# Substitutions in an antibody Fv against an ASCH domain protein

The target is an ASCH domain-containing protein from Rhodobacterales.

Target sequence (residues unprefixed): MATLHLPLKGVYFDQIKSGEKVEEYRLATPFWVKRIEGREYDGIELAKGYPPKGDTSRRITRQWRGYRKTTITHPHFGPDPVEVYAIRVNP

Starting Fv (heavy chain H:, light chain L:, each numbered sequentially): VH: QVQLVQSGSELKKPGASVKVSCKASGYTFTDYFLHWVRQAPGQGLEWMGWINTNTGKPTYADDFKGRFVFSLDTSVSTAYLQISSLKAEDTAVYYCARPSRLNRELVYWGQGTLVTVSS VL: DIVMTQSPLSLPVTPGEPASISCKSSQSLYNEYFEVQNLAWYLQKPGQSPQLLIYWASTRASGVPDRFSGSGSGTDFTLKISRVEAEDVGVYYCKQSYGLWAFGQGTKLEIK

All structures and outcomes here are computed predictions rather than measurements.

## Design 1

How does L:N31R + L:F34Y, in CDR-L1, compare with the starting design?

Result: It ranks far lower, with no reliable binding pose. L:Asn31 originally hydrogen-bonds to the His76 backbone, and L:Phe34 lies against Leu27, His74 and Phe77. A long arginine or an added hydroxyl may fit poorly here, but their effects cannot be separated.

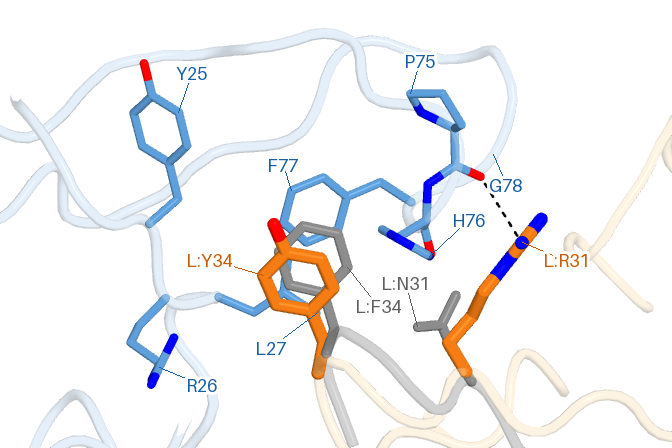
L:N31R + L:F34Y near target Leu27, His76 and Phe77, with old side chains gray, new ones orange and the target blue. These views use one predicted model apiece and draw its polar contacts as dashes; the description keeps to bonds found in a majority of the models.

## Design 2

What follows from H:F33P + L:N31K?

Result: Predicted binding is far worse, and the complex is uncertain. Proline removes the CDR-H1 aromatic ring that covers Pro79, Asp80 and Pro81, while lysine again puts a long, charged chain beside His76. Either could be responsible.

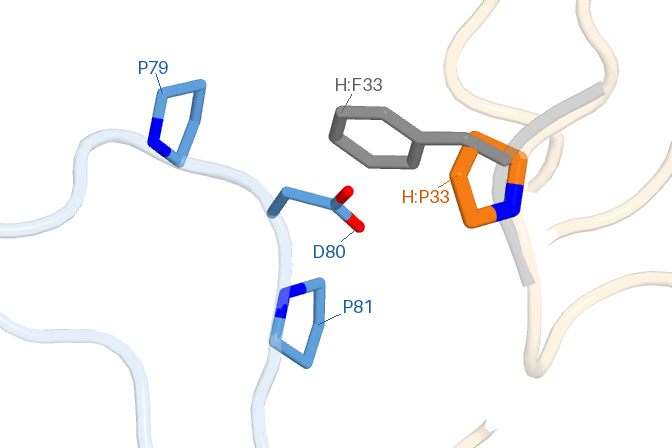
H:F33P laid onto the earlier pose, near target Pro79, Asp80 and Pro81.

## Design 3

How does CDR-L1 respond to L:Y33D + L:V36L?

Result: The design falls far below the incumbent, without a dependable pose. Aspartate probably cannot replace L:Tyr33 against the rings of Tyr12, His74 and His76. The larger leucine might also crowd Leu27, which L:Val36 contacts.

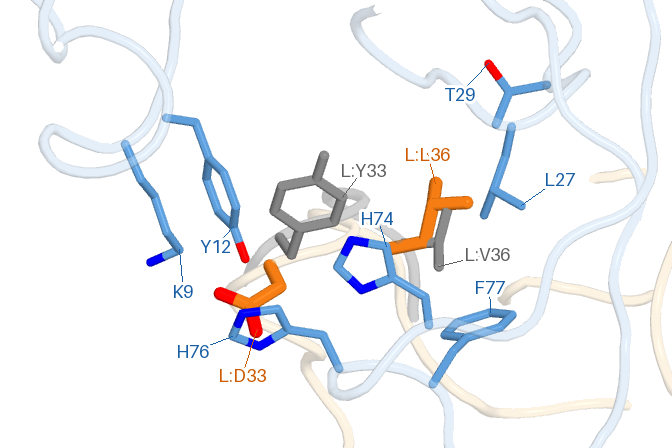
L:Y33D + L:V36L laid onto the earlier pose, near target Tyr12, Leu27, His74 and His76.

## Design 4

What does L:N31H + L:N38Q do in the same loop?

Result: It is predicted to bind better and becomes the incumbent. L:His31 keeps the hydrogen bond to the His76 backbone and adds packing against that residue. L:Gln38 rests on Phe77, which the shorter asparagine only grazes. Elsewhere, L:Tyr33 leaves His76 for Glu24 and the Tyr25 backbone, and H:Arg101 bonds to the Pro81 backbone. A closer fit plausibly explains the pair's gain.

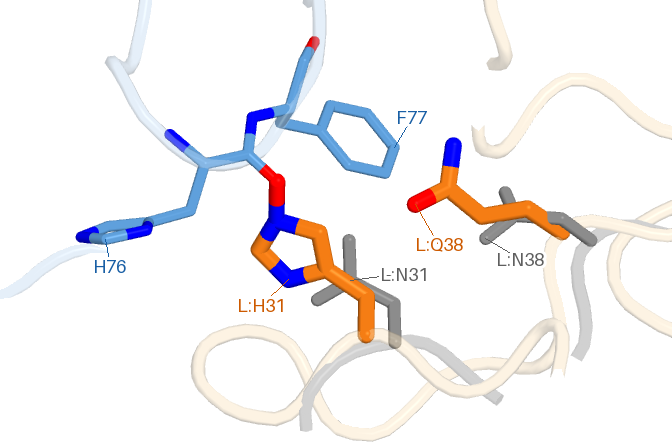
L:N31H + L:N38Q beside target His76 and Phe77.

## Design 5

How does H:F33L + L:E32D fare?

Result: It ranks lower. Leucine still meets Pro79 and Asp80, and L:Asp32 sits closer against Lys9, but the hydrogen bonds from H:Arg101 to Pro81 and from L:His31 to His76 disappear. A flat ring may suit Pro79 better than a branched chain does, though neither substitution is isolated.

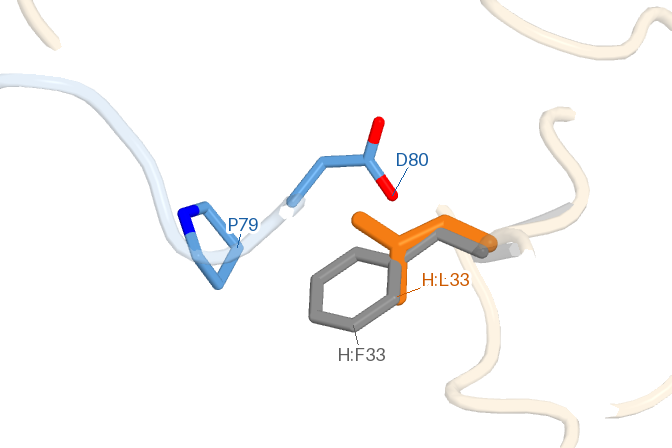
H:F33L beside target Pro79 and Asp80.

## Design 6

What happens with L:T59I, in CDR-L2?

Result: Predicted binding improves, making this the incumbent. Threonine contacts Pro30, whereas isoleucine spans both Thr29 and Pro30, suggesting that this patch favors more nonpolar surface. L:Val36 also reaches Phe77, and L:Gln38 takes over the His76 backbone bond from L:His31, while L:Trp56 loses Ala28.

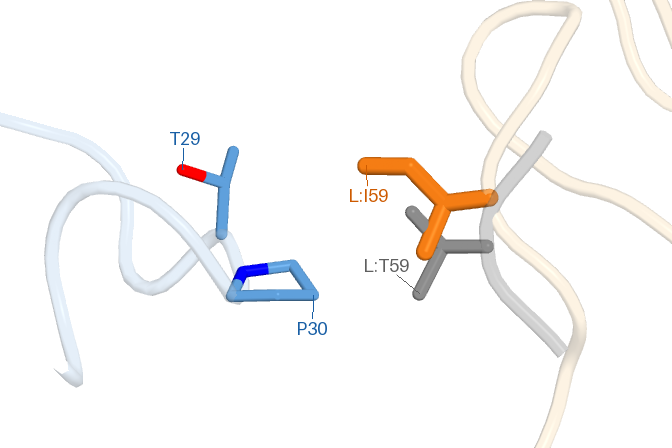
L:T59I beside target Thr29 and Pro30.

## Design 7

Where does H:P58T + H:P99N + L:E32D rank?

Result: It is about level with the incumbent, which stays. H:Asn99 in CDR-H3 gains a hydrogen bond to Asp80, but H:Arg101 loses Thr71, Val82 and its bond to Pro81, perhaps canceling the benefit. H:58 has no lasting target contact as either residue, and L:32 still only brushes Lys9.

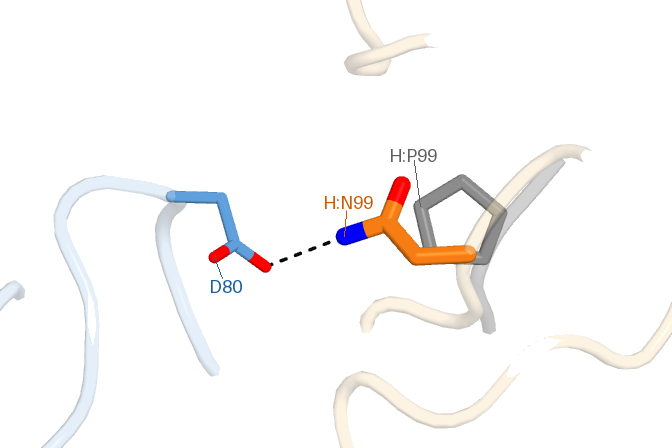
H:P99N beside target Asp80.

## Design 8

What is the effect of H:L102H + L:Y33E + L:V36L?

Result: The ranking drops sharply, and no pose is trustworthy. In the incumbent, L:Tyr33 lies against Tyr12 and His74 and hydrogen-bonds to Glu24 and the Tyr25 backbone. Glutamate lacks the ring and may repel Glu24. Changes to H:Leu102, against Ala28, and L:Val36, against Leu27 and Phe77, could also contribute.

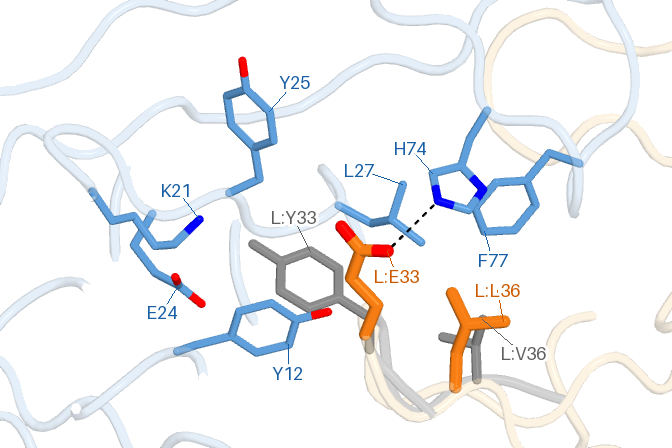
L:Y33E + L:V36L near target Tyr12, Glu24, Tyr25, Leu27, His74 and Phe77.

## Design 9

How does H:P99L + H:R104F + L:E32N compare?

Result: It is predicted to bind far worse, with its placement unresolved. H:Arg104 hydrogen-bonds to the Phe77 backbone and runs along Asp80, Pro81 and Val82. Phenylalanine offers neither a side-chain donor nor a positive charge. That is a plausible cause, since the other two replaced residues make only slight contact, although losing proline could reshape CDR-H3.

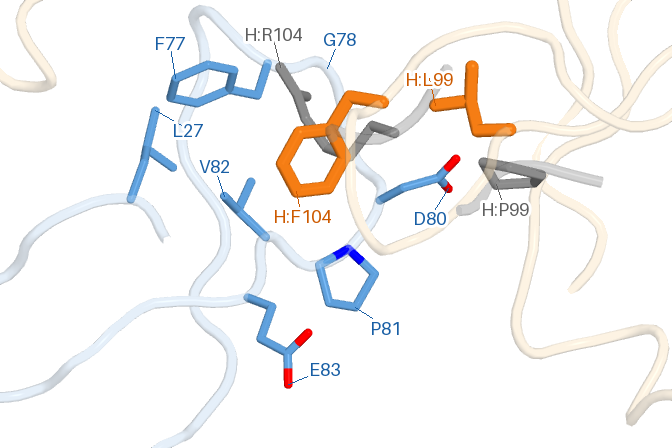
H:P99L + H:R104F near target Phe77, Asp80, Pro81 and Val82.

## Design 10

What comes of H:F33N + L:E35Y?

Result: This pair ranks far lower and yields no convincing complex. Asparagine gives up the ring against Pro79 and Asp80, while bulky tyrosine replaces the glutamate that hydrogen-bonds to Tyr50. Either loss might unsettle the interface.

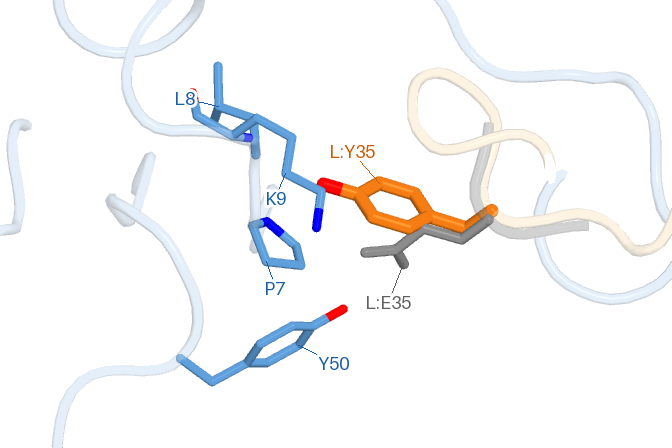
L:E35Y laid onto the earlier pose, near target Lys9 and Tyr50.

## Design 11

How does H:K57E + L:E32D + L:Y98K perform?

Result: It ranks higher and becomes the incumbent. L:Asp32 settles against Lys9 and L:Phe34 gains Tyr25. However, L:98 in CDR-L3 loses its contact with His76, L:Gln38 loses its bond there, and H:Arg101 packs less against Val82 and Glu83. H:57 has no stable target contact before or after. The contacts do not clearly explain the gain.

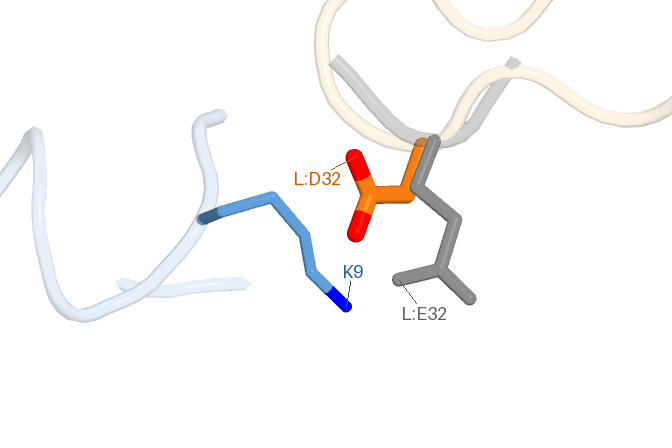
L:E32D beside target Lys9.

## Design 12

What does L:D32S + L:Y33L bring?

Result: Predicted binding is far worse, and the pose is unreliable. Serine removes the negative charge near Lys9. Leucine is hydrophobic but lacks the ring and hydroxyl that L:Tyr33 presents around Tyr12, Glu24 and Tyr25. Every replacement of this tyrosine accompanies a large drop, though always alongside other substitutions.

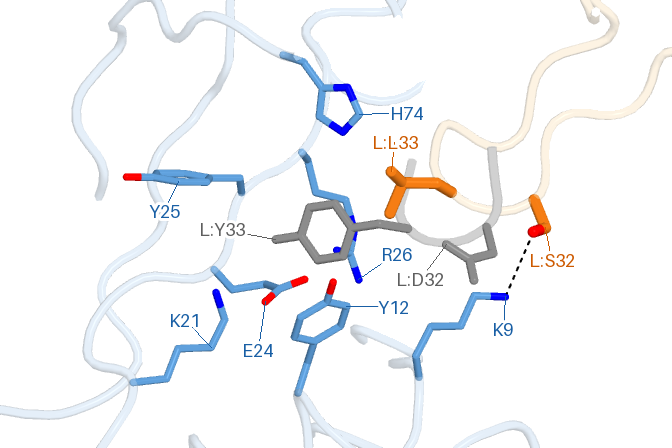
L:D32S + L:Y33L near target Lys9, Tyr12, Glu24, Tyr25 and His74.

## Design 13

What happens with H:R101H, in CDR-H3?

Result: The design is predicted to bind worse. Arginine contacts Thr71, forms a salt bridge with Asp80, bonds to the Pro81 backbone and pairs its own backbone with that of Glu83. Histidine merely skims Glu83. H:Arg104 picks up a salt bridge to Asp80, but this apparently cannot make up for the lost reach and charge.

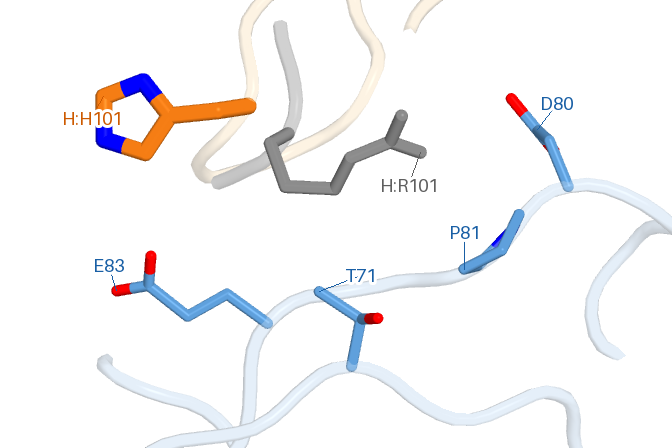
H:R101H near target Thr71, Asp80, Pro81 and Glu83.

## Design 14

How does the reversion L:D32E fare?

Result: The ranking is essentially unchanged, so the incumbent stays. Glutamate has only marginal contact with Lys9, while H:Arg101 regains packing against Val82 and Glu83. Either acid seems acceptable, which suggests that the gain in design 11 owes more to H:K57E, L:Y98K or both.

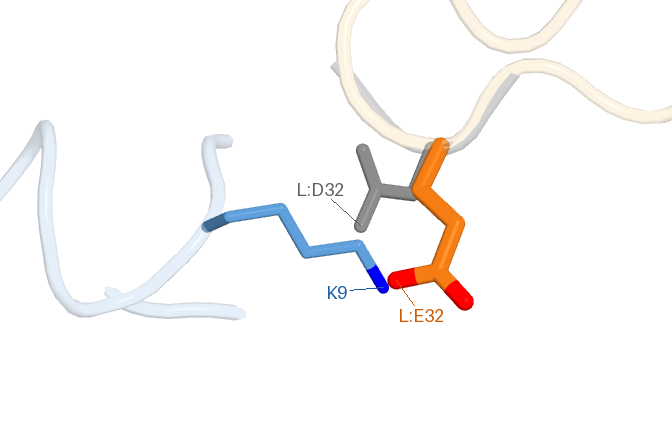
L:D32E beside target Lys9.

## Design 15

Where does H:L102I + L:F34Y land?

Result: It ranks far lower, with no credible pose. L:Phe34 nestles among Tyr25, Leu27, His74, Phe77 and Val84, a largely nonpolar pocket that may have no room for a hydroxyl. This fits design 1, but isoleucine's different branching beside Ala28 could matter too.

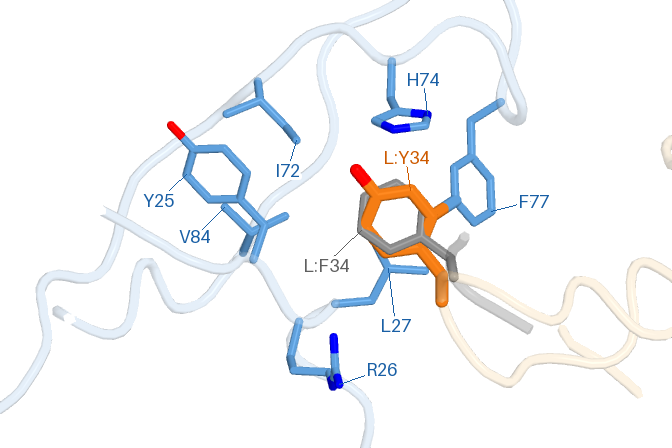
L:F34Y near target Tyr25, Leu27, His74, Phe77 and Val84.

## What the target wants

The best design is design 11, carrying H:K57E + L:N31H + L:E32D + L:N38Q + L:T59I + L:Y98K. It is predicted to bind far better than the start, with a confidently modelled interface.

Final sequence: VH: QVQLVQSGSELKKPGASVKVSCKASGYTFTDYFLHWVRQAPGQGLEWMGWINTNTGEPTYADDFKGRFVFSLDTSVSTAYLQISSLKAEDTAVYYCARPSRLNRELVYWGQGTLVTVSS VL: DIVMTQSPLSLPVTPGEPASISCKSSQSLYHDYFEVQQLAWYLQKPGQSPQLLIYWASIRASGVPDRFSGSGSGTDFTLKISRVEAEDVGVYYCKQSKGLWAFGQGTKLEIK

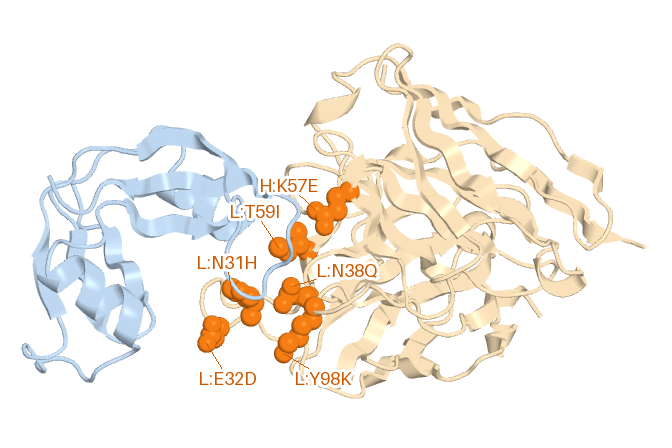
The final complex, with the target pale blue, the binder pale orange and side chains that differ from the start as orange spheres.

The predictions favor an aromatic CDR-L1, with tyrosine at L:33 beside Glu24 and Tyr25, and phenylalanine at L:34 between Leu27 and Phe77. They favor L:His31 and L:Gln38 together against Phe77, and nonpolar isoleucine at L:59 over Thr29 and Pro30. Either acid serves at L:32 near Lys9, while L:Glu35 supplies a hydrogen bond to Tyr50.

On the heavy chain, they favor arginines at H:101 and H:104, which reach the target backbone around Asp80, and the rings of H:Phe33 and the unvaried H:Trp50 against Pro79.

Histidine at H:101 is disfavored on its own. On the weaker evidence of combined substitutions, the predictions also argue against long basic residues at L:31, tyrosine at L:34 or L:35, leucine at L:36, replacing H:Leu102 or H:Arg104, and losing the ring at L:33 or H:33.